# Reading the interface between a minibinder and an acyl dehydratase

Our target was an acyl dehydratase from Halobacteria.

Target sequence: MNDIDSVSVGDRLTLEKEPSRPQLFRFSAMAWNPHRIHYDPEYAKDVEGHPDVLVQAHFHGASIQQLLLNWLPADGRLAELEWSNVGRAVPDEKLTANAEITAIDEEHGRIEFEVWTESDEGRCADGTAVVVPHE

Starting binder sequence: SLHQELLQNALNGEPPTAKLVPGFAAIFLFIVKHMAEDKGLKTLEDALKELAKNDMVREFARQLIKADPKFIDGSSEPAKALKKFKEIMDAQ

Predicted complex (target, then binder):
Amino acid sequence: MNDIDSVSVGDRLTLEKEPSRPQLFRFSAMAWNPHRIHYDPEYAKDVEGHPDVLVQAHFHGASIQQLLLNWLPADGRLAELEWSNVGRAVPDEKLTANAEITAIDEEHGRIEFEVWTESDEGRCADGTAVVVPHE
Amino acid sequence: SLHQELLQNALNGEPPTAKLVPGFAAIFLFIVKHMAEDKGLKTLEDALKELAKNDMVREFARQLIKADPKFIDGSSEPAKALKKFKEIMDAQ
């Protein structure tokens, strides 16, 4: 159901996450981002003044990418993805990746999305994406 | 690729499989070395002791050992580091 003819501007996709602390340690290691604010709660709280360790910037982008790639058919591809961090997220809280269709280019078989992550406290990352749902 | 499999496992939050243990252990060693430099510590053991205070890192290590209990008996630098970390955790 991911054909260009079966979607409309305003359609929304979501992917719920609840990142755990050991999961985020594994992710920090993979992203080569060994900053203590992502794995050392006393440092994050006592030195940097954060409420807890922070979910890494790359986790947000990776979750958005996962959402779109899971939605695309096997012969589809993610042509463009850009995002920036606009808020903080912490472990053991719900974090939802979102993608909403903003434009459909039927001539070139492209779908454009607004993408973001959010927690109960608000948006954490914002961006845009372009996919090609089939070849 | 193995790198993409490690990333996907970490992104999904499922326990690592035995196939992934060497990769995560190598990355753990990288973090140990980075912490030692960041804090000006003289030995990797001192960095391991500092990391052993962190429940998040302790649970990470327990997940690797559970996934492949024989890995820490190996001769690689990551295997030795994880073995030493387990010894420090067990002493507490």

Every structure and binding effect I describe was computed, not measured.

## Around the target's Arg26 and Phe27

The first mutant carried Gln63→Asp, on the binder's fourth helix, where the glutamine had made a hydrogen bond to the target's Arg26. With this swap, the complex was predicted to be more stable. The aspartate formed a salt bridge with the same arginine, so the gain probably came from adding charge attraction to an existing polar contact. This became the best design so far.

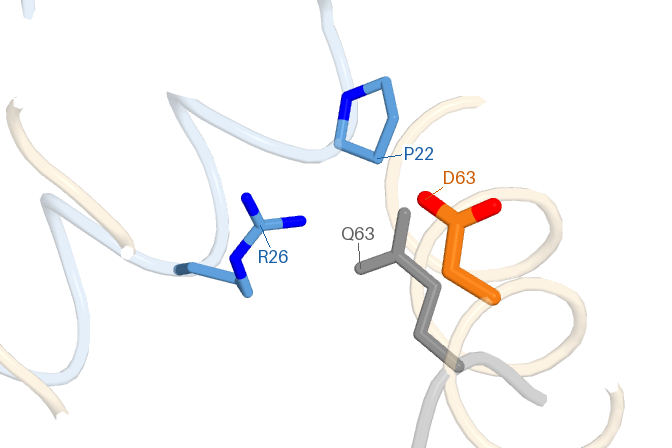
Gln63→Asp beside the target's Pro22 and Arg26, with the old side chain in gray, the new one in orange and target residues in blue. Dashes in these pictures mark polar contacts in a single prediction; only those that persist from model to model count as bonds in the text.

Next came Leu11→Glu, on the binder's first helix. The leucine had nestled against the target's Phe27, Phe59, Ala62 and Gln66, while its backbone hydrogen-bonded to Lys17 and Gln23. This mutant showed poorer predicted binding and was dropped. It could not be placed reliably on the target, but I suspect that a charge was unwelcome in such a largely hydrophobic patch.

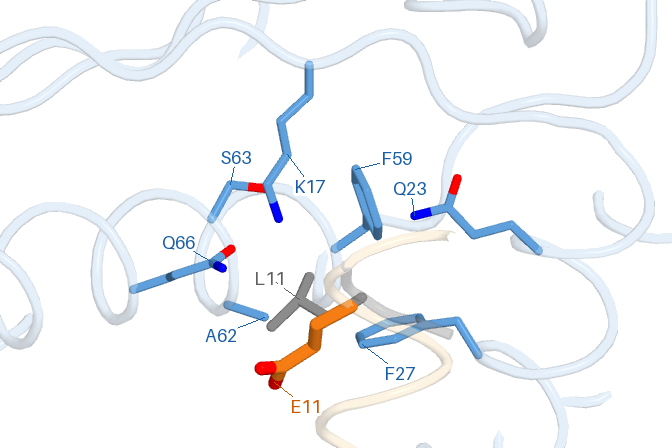
Leu11→Glu among the target's Lys17, Gln23, Phe27, Phe59, Ala62 and Gln66.

Another mutant combined Leu11→Pro with Leu51→Asp on the third helix and Glu59→Arg on the fourth. Leu11 had filled the patch we just saw, Leu51 had rested on the target's Tyr39, and Glu59 on its Pro22. After these swaps, the binder was predicted to hold on far more loosely than the best design so far. No trustworthy arrangement of the complex emerged. Proline may have distorted the helix, and aspartate may have spoiled a hydrophobic contact, but I couldn't separate the three effects.

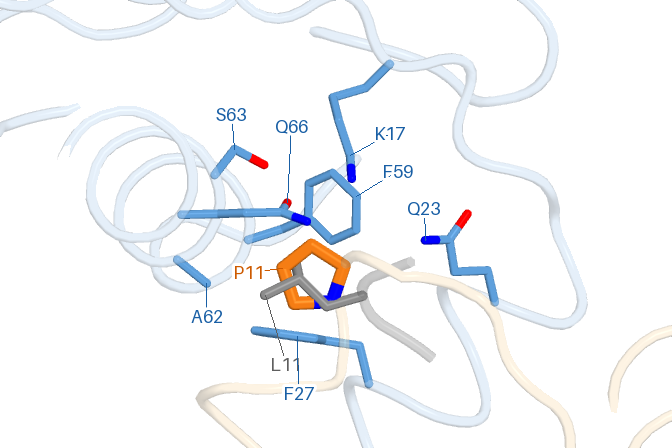
Leu11→Pro among the target's Lys17, Gln23, Phe27, Phe59, Ala62 and Gln66.

Gly13→Asp sat in the loop after the binder's first helix, where glycine had only grazed the target's Gln23 and Arg26. If I had to sum up the prediction in a word, it'd be worse. Yet the aspartate hydrogen-bonded to the target's Ser20, leaned on its Gln23 and formed a salt bridge with its Arg26. Elsewhere, the binder's Met56 lost its contact with the target's Phe25. Perhaps the loop needed glycine's flexibility, or the added side chain shifted how the binder sat.

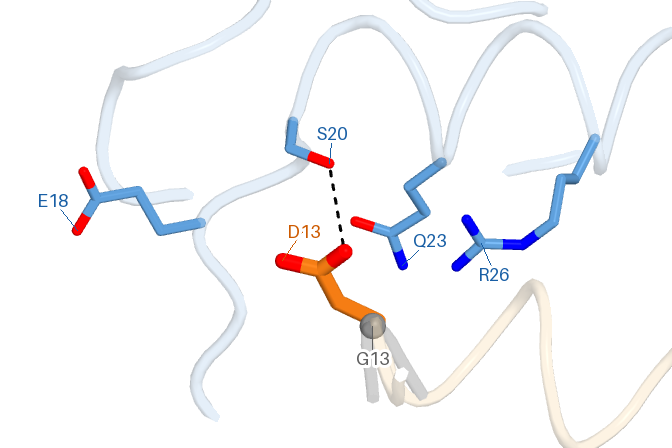
Gly13→Asp with the target's Glu18, Ser20, Gln23 and Arg26.

## The margins of the interface

On the binder's second helix, Met35→Val replaced a residue that had just brushed the target's Tyr39. The computed affinity held steady, and methionine stayed. Valine made the same glancing contact, which suggested that neither side chain contributed much.

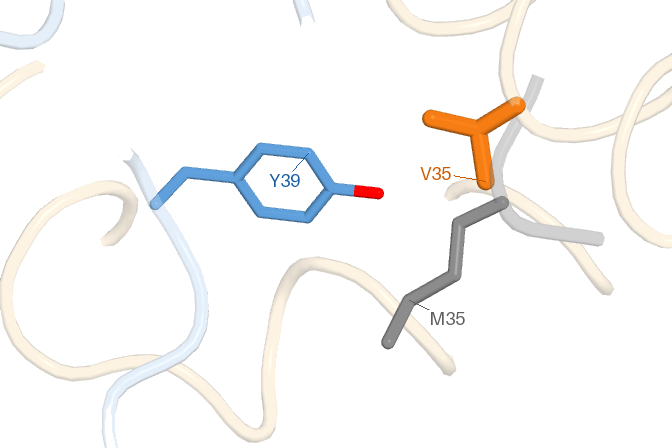
Met35→Val beside the target's Tyr39.

Arg62→Lys changed a residue on the binder's fourth helix that had no lasting contact with the target. My read on the prediction was probably no real difference. Lysine kept the positive charge and likewise found no steady partner, so the target presumably had little to notice. The swap was not kept.

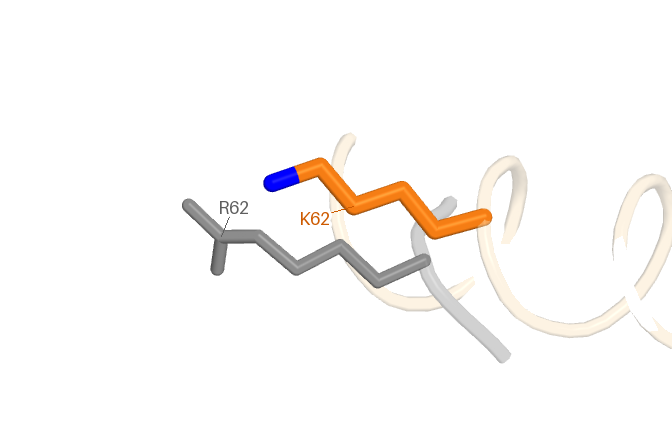
Arg62→Lys, with no target residue near enough to be drawn.

## The polar contacts, from the target's Arg26 to its Arg36

Back on the binder's first helix, Asn9→Leu replaced a side chain that had hydrogen-bonded to the target's Arg26. With leucine there, the complex was expected to be far less stable. The binder's placement was too uncertain for me to read new contacts. A leucine side chain cannot accept a hydrogen bond, so it may have crowded the arginine while depriving it of a partner.

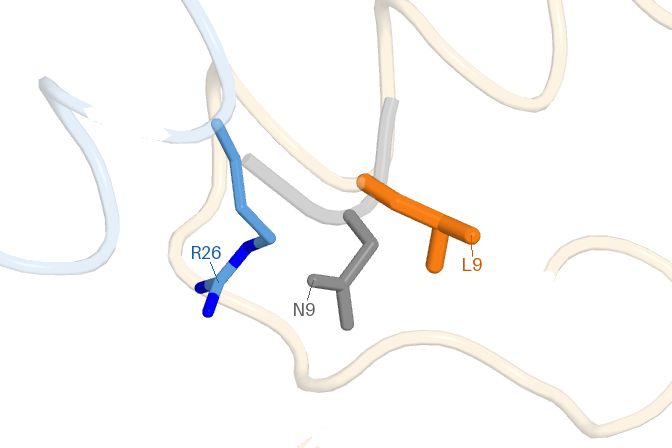
Asn9→Leu beside the target's Arg26.

In the binder's adjoining loop, Pro16→Asp changed a residue that had lightly touched that same arginine. The mutant showed poorer modelled binding. Aspartate did form a salt bridge with the target's Arg26, so the contacts alone didn't explain the loss. One possibility was that proline's rigid ring had helped hold the loop in shape.

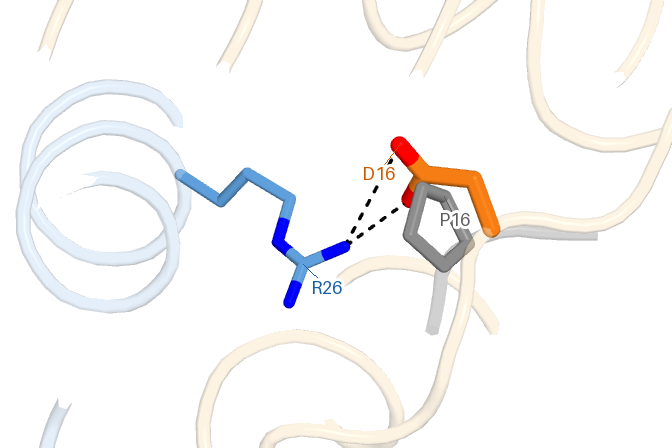
Pro16→Asp beside the target's Arg26.

Then Asn12→Asp, Glu14→Thr and Met35→Tyr came together. On the first helix, Asn12 had hydrogen-bonded to the target's Gln66. In the loop, the backbone of Glu14 had bonded to the target's Arg26, and farther along, Met35 had skimmed its Tyr39. After these swaps, the binder was predicted to hold on more tightly than the best design so far, and all three were carried forward.

Asp12 and Thr14 preserved the old hydrogen bonds, while Tyr35 lay against the target's Arg36 and Tyr39. That arginine also gained a salt bridge with the binder's Asp38 and a contact with its Lys39, and the binder's Met56 reached the target's Leu24. The broad aromatic ring was a plausible source of the gain, but it was never tested alone.

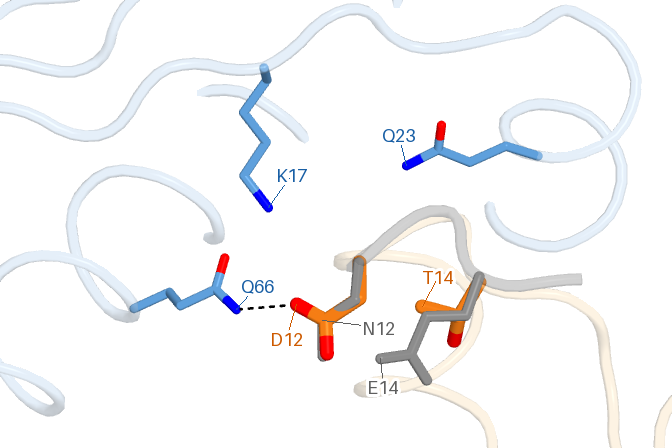
Asn12→Asp and Glu14→Thr with the target's Lys17, Gln23 and Gln66.

Asp63→Arg reversed the charge of a binder residue that had formed a salt bridge with the target's Arg26. In a word, the prediction was worse. The new arginine put two positive charges close together, and repulsion was the likely cost, consistent with aspartate's earlier advantage over glutamine. The binder's Met56 also traded the target's Leu24 for Val53, and its Asp12 gained a salt bridge with the target's Lys17.

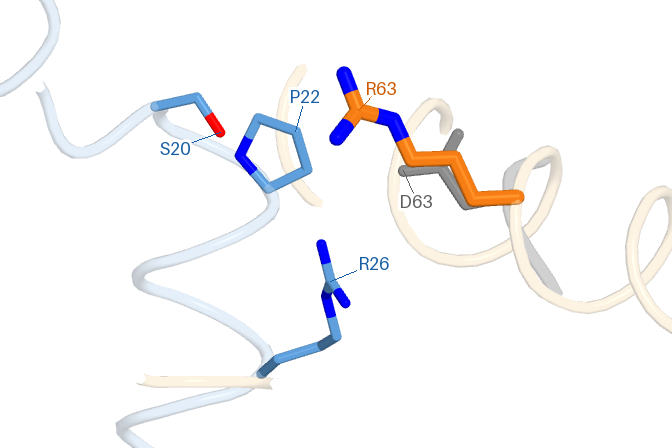
Asp63→Arg with the target's Ser20, Pro22 and Arg26.

Asp12→Asn restored the binder's original residue where aspartate had hydrogen-bonded to the target's Gln66. The predicted affinity held steady, and Asp12 stayed. Asparagine made the same bond, so the charge seemed dispensable. That pointed to Thr14, Tyr35 or both as the source of the earlier joint gain.

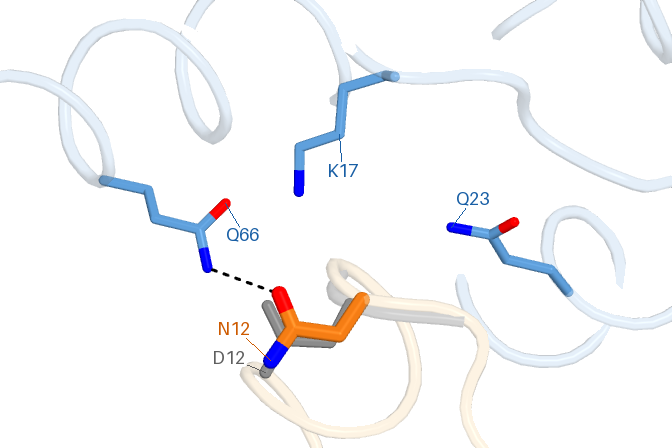
Asp12→Asn with the target's Lys17, Gln23 and Gln66.

What about Asn9→Asp, where the binder's asparagine had hydrogen-bonded to the target's Arg26? Here my read was probably a loss in predicted affinity. A salt bridge to the arginine did form, so the contacts gave no obvious reason, especially as the binder's Asp12 also paired with the target's Lys17. With leucine and aspartate both falling short, I inferred that this spot preferred a polar but neutral group, perhaps because a charge is costly to strip of water.

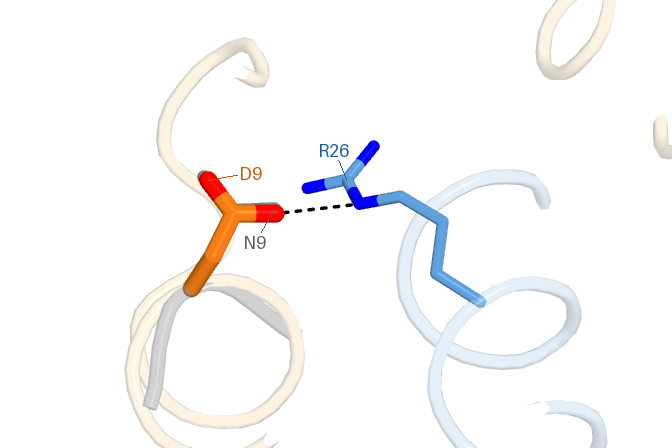
Asn9→Asp beside the target's Arg26.

## Around the target's Trp32 and Tyr39

The next mutant joined Asn9→Arg with two loop swaps, Thr14→His and Asn54→Phe. Asn9 and the backbone of Thr14 had hydrogen-bonded to the target's Arg26, and Asn54 to the backbone of its Tyr39. With these swaps, the modelled complex was far less stable.

Arg9 had no consistent partner, His14 kept the backbone bond, and Phe54 lay on the target's Tyr39 and Asp40 without the old hydrogen bond. Despite some gains around the binder's Leu11 and Asp12, its Phe28, Ile31 and Lys39 lost their respective contacts with the target's Phe25, Tyr39 and Arg36. Losing Asn9 probably hurt again, though I couldn't blame it alone.

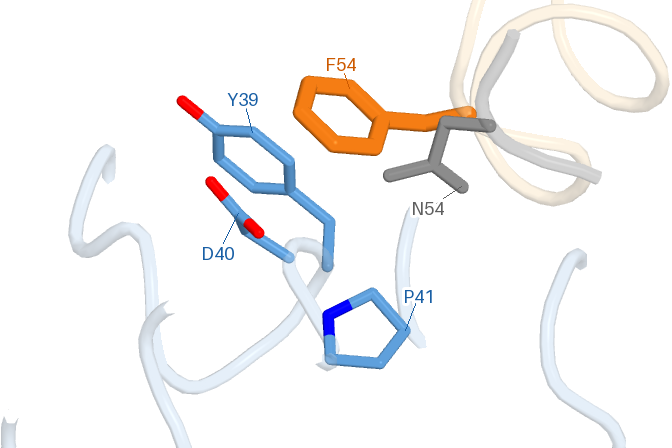
Asn54→Phe with the target's Tyr39, Asp40 and Pro41.

Phe30→Val, Tyr35→Ala and Glu59→Ile also arrived as a group. On the binder's second helix, Phe30 had covered the target's Trp32 and Pro34, and Tyr35 its Arg36 and Tyr39. Glu59 had touched the target's Pro22. This mutant showed poorer computed binding.

Val30 kept only the tryptophan contact, Ala35 scarcely reached the target's Tyr39, and Ile59 stayed on its Pro22. The binder's Ile31 and Met56 also let go of the target's Tyr39 and Leu24, respectively. Removing two aromatic rings likely thinned the packing, although no swap was isolated.

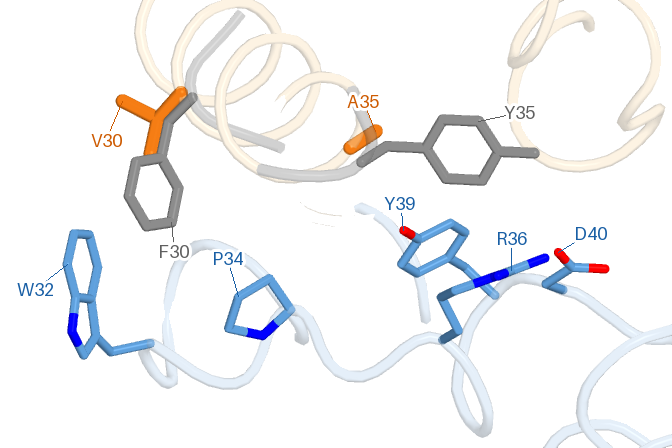
Phe30→Val and Tyr35→Ala with the target's Trp32, Pro34, Arg36, Tyr39 and Asp40.

Also on the binder's second helix, Ile27→Gly changed a residue that had sat against the target's Ala29 and Met30. After this swap, the binder was predicted to hold on far more tightly than the best design so far, and the mutant took its place.

Glycine itself made only faint contact with the target's Ala29 and Trp32. But the binder's Ile31 now reached the target's Ser28 and Pro34, and its Phe60 reached the target's Ala29. My inference was that isoleucine had propped the surfaces apart. Glycine usually destabilizes a helix, but here the closer fit apparently outweighed that cost.

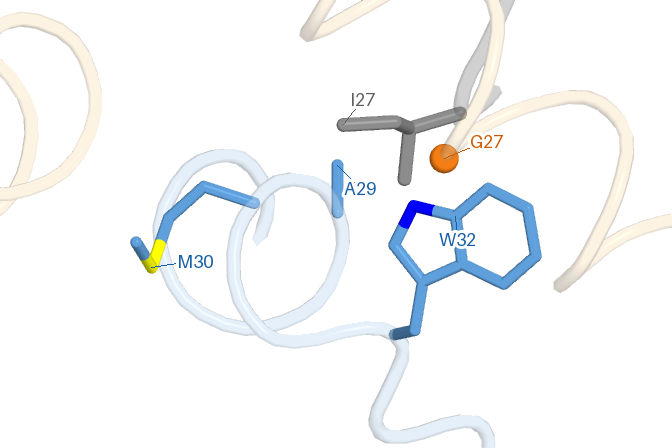
Ile27→Gly with the target's Ala29, Met30 and Trp32.

Leu51→Gln, on the binder's third helix, replaced a leucine that had leaned on the target's Tyr39. My one word for that prediction would be neutral, and leucine stayed. Glutamine rested on the same ring, suggesting that a polar side chain of similar size could do the job.

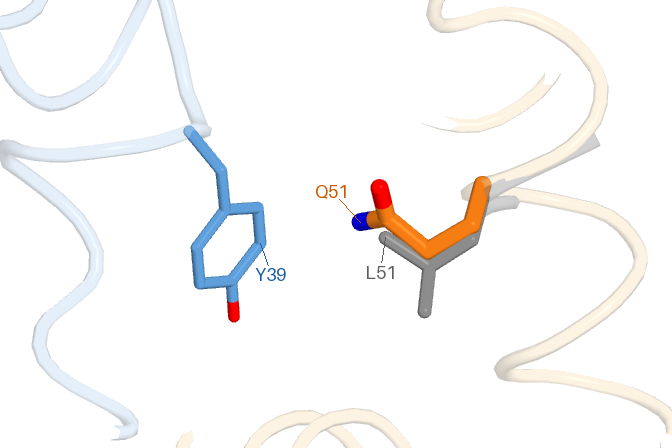
Leu51→Gln beside the target's Tyr39.

## The interface as a whole

The best design overall carried Asn12→Asp, Glu14→Thr, Ile27→Gly, Met35→Tyr and Gln63→Asp. Its predicted binding was far better than that of the starting design, and its interface was modelled with confidence.

Final binder sequence: SLHQELLQNALDGTPPTAKLVPGFAAGFLFIVKHYAEDKGLKTLEDALKELAKNDMVREFARDLIKADPKFIDGSSEPAKALKKFKEIMDAQ

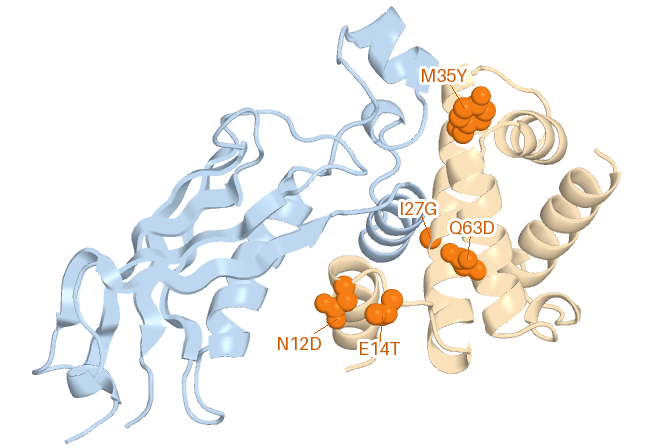
The whole final complex, with the target in pale blue, the binder in pale orange and the side chains that differ from the start as orange spheres.

So what did this target want? The predictions favored close hydrophobic packing: the binder's Leu11 in the patch around the target's Phe27, and its Phe24, Phe28, Ile31, Met56 and Phe60 along the target helix bearing Phe25 and Ala29. They favored glycine at binder position 27, apparently to let its neighbors settle in. Aromatic rings at 30 and 35 also looked useful, though that evidence came from combined swaps.

Around the target's Arg26, they favored a neutral asparagine at binder position 9 and an aspartate at 63, although the latter's salt bridge was not among the final model's contacts. Binder positions 12, 51 and 62 each tolerated a replacement of similar size.

The things to avoid in the binder, by these predictions, were a negative charge at 11, a positive one at 63, bulk at 27, and aspartate at 9, 13 or 16. Each of those aspartates made a salt bridge with the target's Arg26, and each still lowered the predicted affinity.